Shaping a minibinder against an ABC transporter ATP-binding protein

The target is an ABC transporter ATP-binding protein from Bacillales, or possibly one domain of it. Its binding site spans helices and loops, mixing hydrophobic patches with polar groups and several arginines.

Target sequence: MNVLEVEQLRIWQAAGGQALVSGSSFAVKQGQCVAIVGESGSGKSLTCKAIMRLNGRSLRQSGRILLGDVDLGELPLQDMRRYRGKRLCMIMQNGMSAFDPSQSVGAFLQSVLQVHYDWPRSQMQESLAVALLSVGLREPLAVLRRYPHELSGGMLQRLMIALAIVLEPDVIIADEPTTALDAVTAYEVVEQFVQLRERAGGAMIFVSHDLGVVRRLADEILVMKDGEIVERGDTKHIFSAARHPYTRYLVSSKEELSRHYTQLMGGRTDAQG

Starting sequence of the 72-residue binder: MSLNEFFMFGGYLLEEDYEQMTREEFFKEINEKKEKAAGKGMSKEDKEKVNKVFDQYKKDGKEWYDEYEAEQ

The predicted pose of the binder on its target:
């Protein structure tokens, strides 16, 4: 049932011992999207990087991170390579940084697939082309010949989503994947994440500070503040009956902004606060 | 060393991967890729974008090697 289990995850600075994540426990089930929300510095991204074991040498971590019955924290770091990309797929904020600028995006994506698959190159290209079409890139072979600098940030994020479709990971971790995009492009990319969740069996962690995005995508929300999960619940509960003052603040701020924009788009102004 | 995983994870490599490269080998590969990326027909704006990406990777690598060597 649980695809990923995080038990008592602690993260602290090696020098001086300052706690950054104080003991987080949660699970992600097959077909479930769990969102982690909170302001900058809350521990959201550190938690995702800890699962991937990508936090730098200045940080220490403890706790159990189970992918199925495998404790990722107990693997030799060399073995973690077999999990990154295929079993645990991460989509990060700056899409251009995810690509090698010296290669076409097609050549780069094929090199990633070659780490995990023994497919003929023609099969890799065909699978990528199908995935690119599914994320709305209409001329996939032409796109695959381009270099990262020739593509928009939204196109680069769609390419990473397409890669995840081909890799068929156990868990997708999206860490602020739309924050660097303009609002219209971010909306379009969020729709691709909705479809990715449905296609890929749905086990996803989605980190965002944008509650509108989270409301559309998440089944369960974890609210983080100062390195702690201060509230958790299904999406409806969090938006309608939040108990923690910080959660109420986040939800109330989003609802007021959304109401104002909706009223402005309808041609009327009805400001309540 | 395969830098493809490095780029995919935003400049992060396994600690073992950094340890398998000398500082000189890392910067040689980054500089070679930057040279290769210096594309024909690239606008000034695009060249700046690409250079910023490589500059950030160099900063990240420098920090990693500096911290590693300080701990030795």
């Amino acid at each position: 049932m649980n695809v990923l289990e995080v038990e008592q995850l602690r993260i602290w600075q090696a020098a001086g011992g300052q706690a950054l994540v104080s003991g987080s426990s949660f699970a992600v089930k097959q077909g479930q999207c769990v969102a982690i929300v909170g302001e900058s510095g809350s521990g959201k991204s550190l938690t995702c990087k800890a699962i991937m074991r990508l936090n730098g040498r200045s940080l220490r971590q403890s706790g159990r991170i189970l992918l199925g019955d495998v404790d990722l924290g107990e693997l030799p770091l060399q073995d973690m390579r077999r999990y990154r990309g295929k079993r645990l797929c991460m989509i990060m904020q700056n899409g251009m940084s995810a690509f090698d600028p010296s290669q076409s995006v097609g050549a780069f994506l094929q090199s990633v697939l070659q780490v995990h698959y023994d497919w003929p190159r023609s099969q890799m290209q065909e699978s990528l082309a199908v995935a690119l079409l599914s994320v709305g890139l209409r001329e996939p072979l032409a796109v695959l010949r381009r270099y990262p600098h020739e593509l928009s940030g939204g196109m680069l994020q769609r390419l990473m989503i397409a890669l995840a479709i081909v890799l068929e990971p156990d868990v997708i971790i999206a860490d602020e994947p739309t924050t660097a995009l303009d609002a219209v492009t971010a909306y379009e990319v969020v729709e691709q994440f909705v479809q990715l969740r449905e296609r890929a069996g749905g086990a996803m962690i989605f980190v965002s500070h944008d509650l509108g995005v989270v409301r559309r995508l998440a089944d369960e929300i974890l609210v983080m503040k100062d390195g702690e999960i201060v509230e958790r619940g299904d999406t409806k509960h969090i938006f309608s009956a939040a108990r923690h003052p910080y959660t109420r603040y986040l939800v109330s701020s989003k609802e007021e902004l959304s109401r104002h924009y909706t009223q402005l788009m309808g041609g009327r102004t009805d400001a309540q606060g | 060393m395969s830098l493809n995983e490095f780029f995919m994870f935003g400049g992060y490599l396994l600690e073992e991967d950094y340890e398998q490269m000398t500082r000189e080998e890392f910067f040689k590969e980054i500089n070679e890729k930057k040279e290769k990326a210096a594309g024909k027909g690239m606008s000034k704006e695009d060249k700046e974008k690409v250079n910023k990406v490589f500059d950030q990777y160099k900063k990240d690598g420098k920090e990693w090697y500096d911290e590693y060597e300080a701990e030795q």

All structures and outcomes here are computed, and none has been checked by experiment. Each step changes the parent, meaning the best design so far, and is compared with it. Changes always refer to binder residues.

What happens with p.Phe9Tyr and p.Tyr12Thr? Phe9, in the binder's first helix, rests against target Met52, Leu54, Arg84 and Met90, while binder Tyr12, in the following loop, hydrogen-bonds to target Lys49.

Predicted affinity increases, and both changes enter the parent. Tyr9 keeps the same neighbours and adds target Met92, while Thr12 gives up the lysine and only grazes target Leu54. Tyrosine may suit this partly polar patch by adding a hydroxyl to the ring, but neither change can be credited alone.

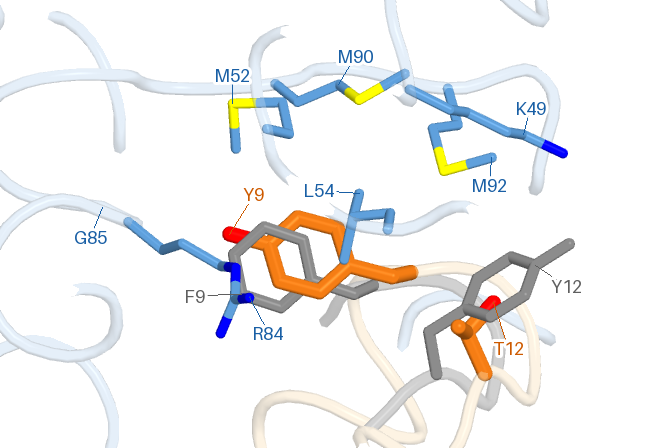
The changes p.Phe9Tyr and p.Tyr12Thr near target Lys49, Met52, Leu54 and Arg84, with old side chains gray, new ones orange and target residues blue. In every panel, a dashed line is a polar contact in that particular model; a bond that most other predictions lack is treated as absent in the text.

How does the design fare with p.Asn4Gly and p.Phe7Arg, both in the first helix? Asn4 hydrogen-bonds to target Ser111 and touches target Phe108 and Val112, and Phe7 lies against target Phe99, Asp100 and Phe108.

It ranks worse, so the parent stays. Gly4 hardly reaches target Phe108, and Arg7 contacts target Ala98 instead of the ring's partners. Losing the asparagine's hydrogen bonds or putting a charge among aromatic rings could each be costly.

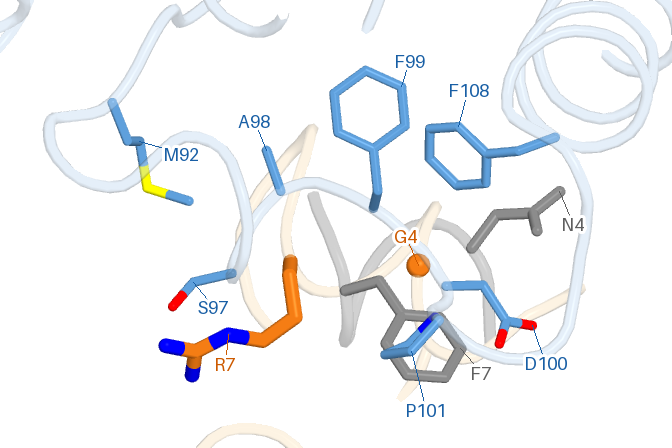
The changes p.Asn4Gly and p.Phe7Arg beside target Ala98, Phe99, Asp100 and Phe108.

What comes of p.Glu16Val with p.Ala37His? Glu16, in the second helix, touches target Leu77 and forms a salt bridge with target Arg84. Ala37, in the third, sits against target Ser102.

The result is a predicted loss, and neither is kept. His37 adds contacts with target Pro101 and Tyr147, including a hydrogen bond to the proline's backbone, but Val16 merely brushes target Arg81. The lost salt bridge may outweigh what histidine adds.

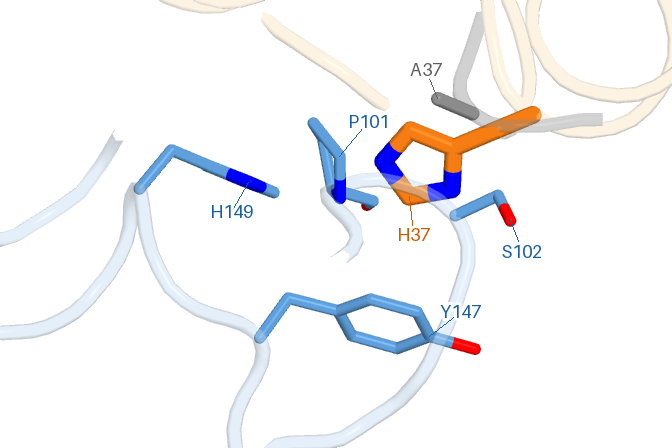
The change p.Ala37His with target Pro101, Ser102, Tyr147 and His149.

What if two acids become amides, through p.Glu15Gln and p.Asp46Gln? Glu15, in the second helix, pairs with the charge of target Arg57 and touches target Leu77. Asp46, in the fourth, lies against target His149.

The ranking is about level, and the parent is retained. Gln15 hydrogen-bonds to target Arg57, and Gln46 still meets the histidine, so neutral polar groups seem able to stand in for these acids.

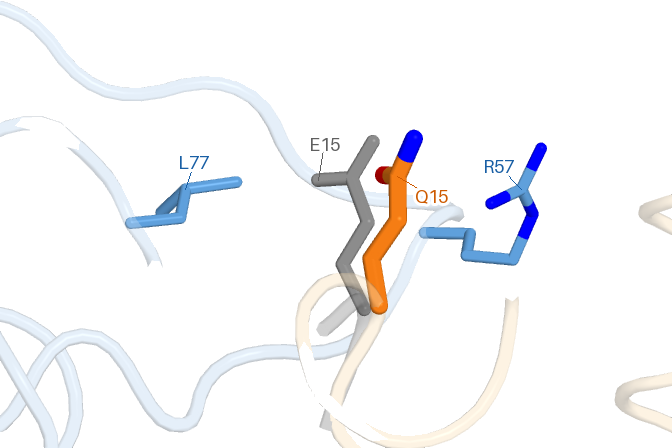
The change p.Glu15Gln next to target Arg57 and Leu77.

What does p.Met42Leu do? Met42 lies in the loop between the binder's third and fourth helices, against target His149.

It brings a large predicted loss and is discarded. The variant cannot be placed reliably on the target, so there are no trustworthy contacts to explain the result. Perhaps branched leucine does not fit where slender, flexible methionine does.

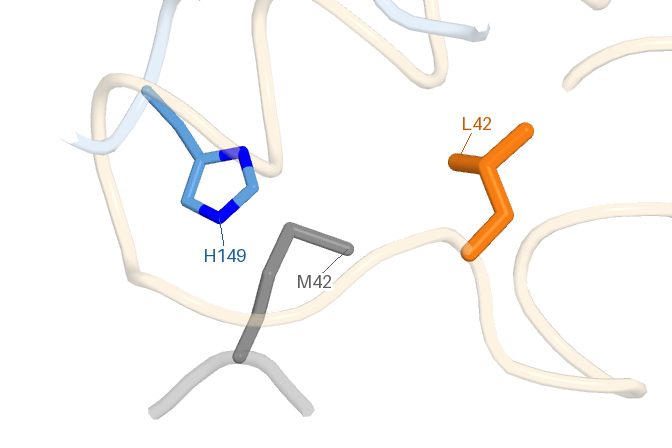
The change p.Met42Leu near target His149, with the variant laid onto the parent's pose.

How do p.Met8Ile and p.Lys40Leu affect the interface? Met8, in the first helix, reaches target Phe108, Val112, Met160 and Leu163. Lys40, in the third, leans on target Tyr147 and hydrogen-bonds to it.

The modelled interaction gets stronger, and both are carried forward. Ile8 keeps only target Phe108 and Val112, and Leu40 meets the tyrosine without a hydrogen bond. These reduced contacts do not explain the gain. Less flexible hydrophobic side chains may cost less to hold in place, though either change could be responsible.

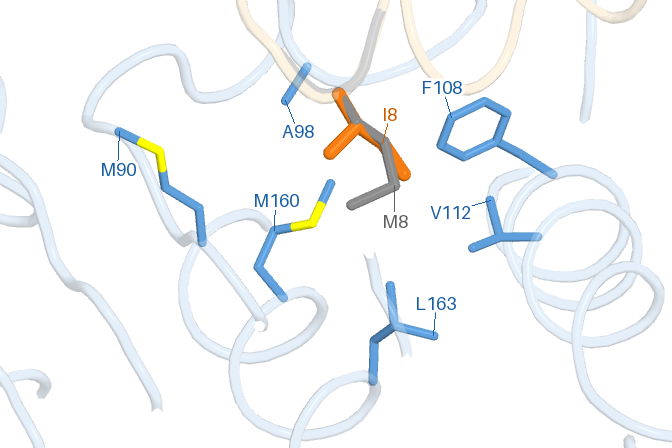
The change p.Met8Ile among target Phe108, Val112, Met160 and Leu163.

What follows from p.Glu5Gln and p.Phe7Asn? In the first helix, Glu5 forms a salt bridge with target Arg81, while Phe7 touches target Phe99, Asp100 and Phe108.

Predicted affinity decreases, leaving the parent in place. Gln5 trades the salt bridge for contact with target Val115. Asn7 still reaches both target phenylalanines, but a small amide probably covers them less well than a ring. The missing charge may also matter.

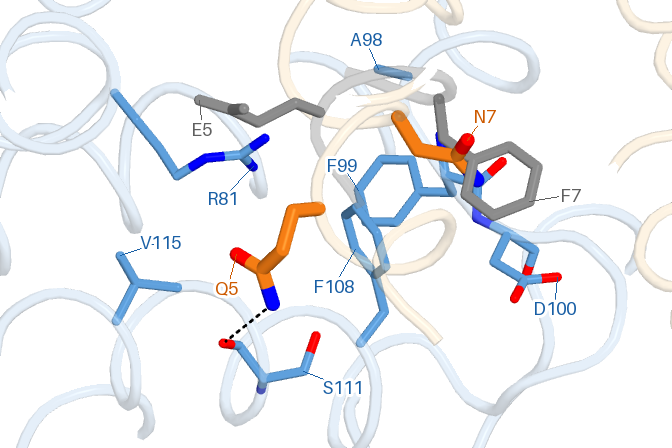
The changes p.Glu5Gln and p.Phe7Asn with target Arg81, Phe99, Phe108 and Val115.

What about p.Asn4Gln with p.Glu15Gln? Asn4 hydrogen-bonds to target Ser111 beside target Phe108 and Val112, and Glu15 engages target Arg57 and Leu77.

Predicted affinity is essentially unchanged, and the pair is not adopted. Gln4 preserves the bond to the serine, suggesting that either amide can serve. Gln15 keeps only the leucine contact, so this salt bridge again looks dispensable.

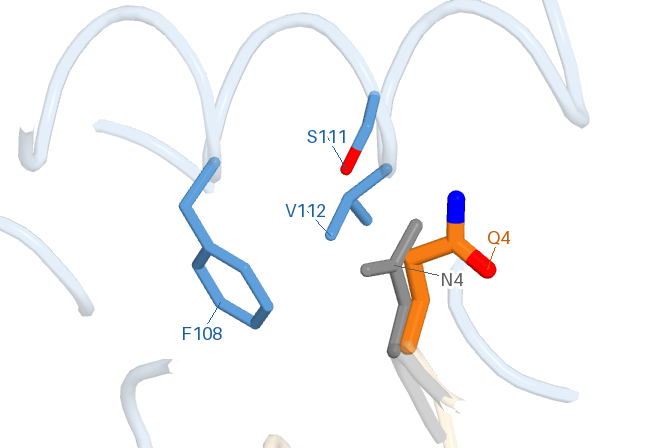
The change p.Asn4Gln beside target Phe108, Ser111 and Val112.

How does p.Tyr9Thr compare? The parent's Tyr9 lies across target Met52, Leu54 and Arg84.

The modelled interaction gets weaker, so tyrosine stays. Thr9 reaches only target Leu54. Since this change comes alone, it suggests that the patch needs a large side chain to span it.

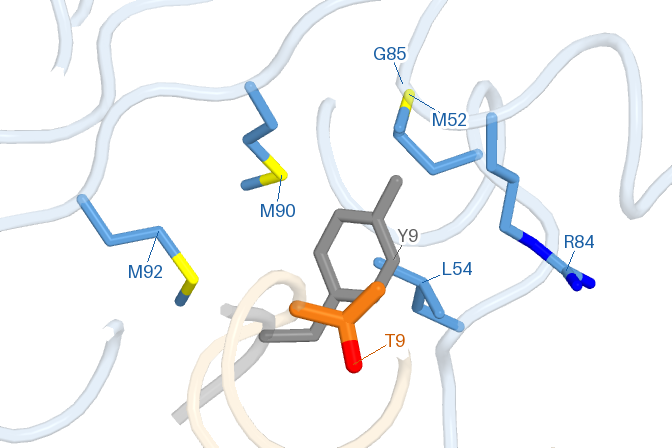
The change p.Tyr9Thr facing target Met52, Leu54 and Arg84.

What is the effect of p.Leu14Arg and p.Gln72Ala? Leu14, in the loop after the first helix, touches target Arg84, while Gln72, at the binder's end, has no lasting target contact.

The variant ranks about the same, and the parent stands. Arg14 touches target Leu54 and Arg84 but brings its positive charge close to target Arg81 and Arg84. Added packing and repulsion may cancel out. Ala72 likewise stays unengaged.

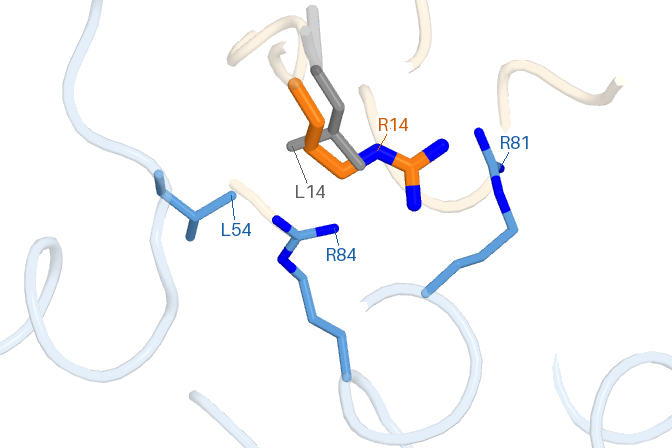
The change p.Leu14Arg near target Leu54, Arg81 and Arg84.

What do two tyrosines, p.Phe7Tyr and p.Glu16Tyr, bring? Phe7 sits against target Phe99, Asp100 and Phe108, and Glu16 touches target Leu77 while bridging to target Arg84.

They bring a predicted loss and are dropped. Tyr7 keeps those neighbours and adds target Ser97 and Ala98, whereas Tyr16 lies against target Arg81 with no salt bridge. The missing acid is a plausible cause, although the added hydroxyl at binder position 7 may also unsettle nearby packing.

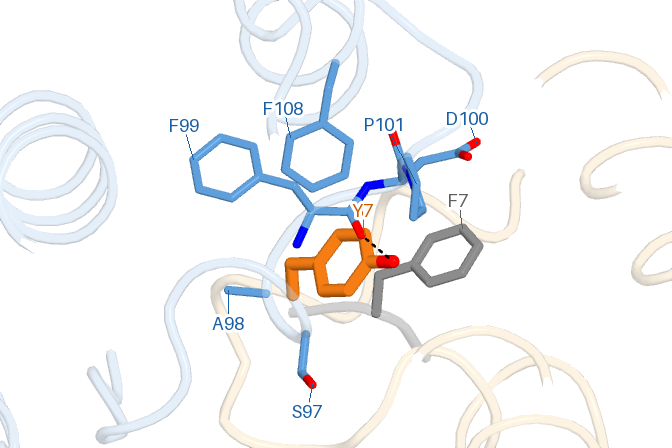
The change p.Phe7Tyr with target Ser97, Ala98, Phe99 and Phe108, the parent laid onto the new pose.

Where do p.Ile8Pro and p.Tyr9Phe lead? Ile8 contacts target Phe108 and Val112, and Tyr9 covers target Met52, Leu54 and Arg84.

This pair ranks worse and is set aside. The binder shifts, leaving Pro8 just skimming target Met90 and Phe9 against target Gly85, while binder Asn4 loses its bond to target Ser111. Proline, which lacks the backbone hydrogen a helix uses, is the likelier cause, since Phe9 covers its patch in the starting design.

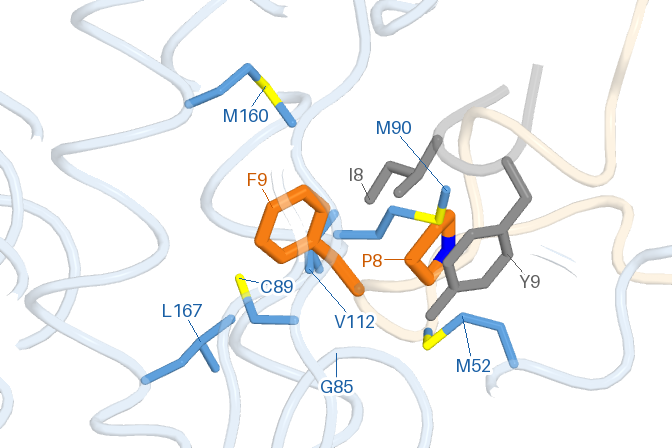
The changes p.Ile8Pro and p.Tyr9Phe near target Met52, Gly85, Met90 and Val112, the parent laid onto the new pose.

What happens when p.Phe7Asn comes with p.Tyr68Leu? Phe7 meets target Phe99, Asp100 and Phe108, and Tyr68, in the fourth helix, rests on target Arg57.

Predicted affinity decreases, and neither change is taken up. Asn7 touches target Ala98, Phe99 and Phe108 and hydrogen-bonds to the backbone of target Phe99, while Leu68 keeps the arginine contact. The new bond may be poor compensation for the ring, though Leu68 could share the blame.

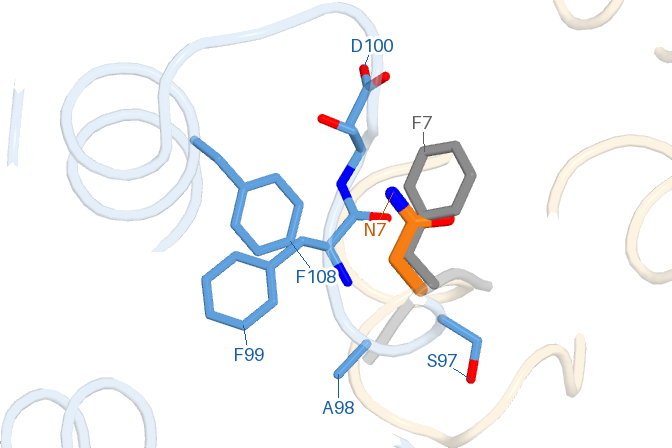
The change p.Phe7Asn beside target Ala98, Phe99, Asp100 and Phe108.

How does the binder respond to p.Ile8Pro with p.Glu16Tyr? Ile8 lies on target Phe108 and Val112, and Glu16 engages target Leu77 and Arg84.

The modelled interaction gets weaker, and the parent remains. Pro8 keeps both neighbours, but binder Tyr9 loses target Met52 and Leu54. Tyr16 forfeits the salt bridge and scarcely meets target Leu77. Helix strain and the lost charge pairing could both contribute.

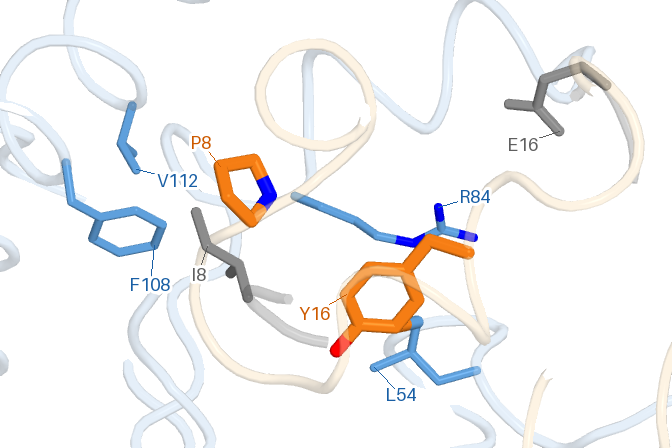
The changes p.Ile8Pro and p.Glu16Tyr with target Leu54, Arg84, Phe108 and Val112, the parent laid onto the new pose.

What results from p.Tyr57Arg? Binder Tyr57, in the fourth helix, hydrogen-bonds to the backbone of target Ser97 and Phe99 and touches target Pro101.

There is a predicted gain, and the change is kept. The binder's new Arg57 retains only the backbone bond to target Ser97. Meanwhile binder Phe7 and Val53 gain contact with target Pro101, and binder Lys49 with target Met96. Replacing a rigid ring with a flexible hydrogen-bond donor may let the binder settle against this target loop.

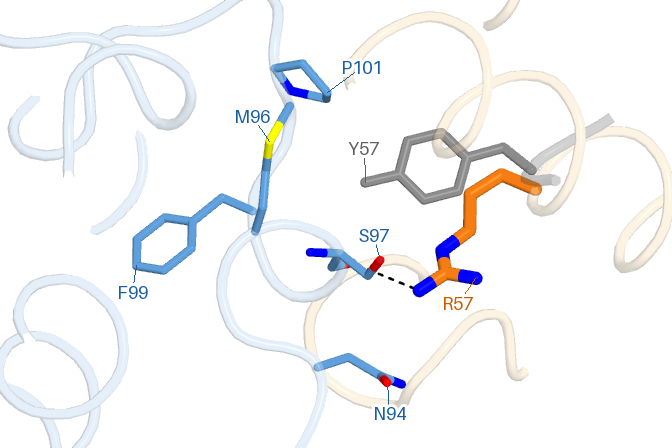
The change p.Tyr57Arg alongside target Met96, Ser97, Phe99 and Pro101.

This design is the best overall, carrying p.Met8Ile, p.Phe9Tyr, p.Tyr12Thr, p.Lys40Leu and p.Tyr57Arg. It ranks far better than the start, and its interface is predicted with confidence.

Final sequence: MSLNEFFIYGGTLLEEDYEQMTREEFFKEINEKKEKAAGLGMSKEDKEKVNKVFDQRKKDGKEWYDEYEAEQ

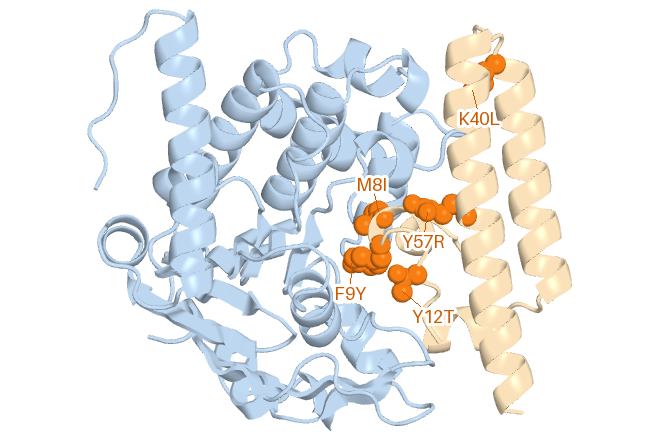
The whole final complex, with the target pale blue, the binder pale orange and side chains that differ from the start as orange spheres.

What does this target want from a binder?

The predictions favor an intact first helix with a hydrophobic face: binder Phe7 against target Phe99, Pro101 and Phe108, binder Ile8 against target Phe108 and Val112, and a large aromatic at binder position 9 across target Met52, Leu54 and Arg84. Around it, they favor an amide at binder position 4 for target Ser111, and acids at binder positions 5 and 16 for target Arg81 and Arg84. Farther along, the preferred design has binder Leu40 and Met42 by target His149, and arginine at binder position 57 bonding to the backbone of target Ser97. Binder positions 14, 15, 46 and 72 appear more tolerant.

The clearest things to avoid in the binder are leucine at position 42 and threonine at position 9, each a predicted loss on its own. The predictions also disfavor proline at position 8, replacing Phe7, and removing the acids at positions 5 and 16, although that evidence comes only from paired changes.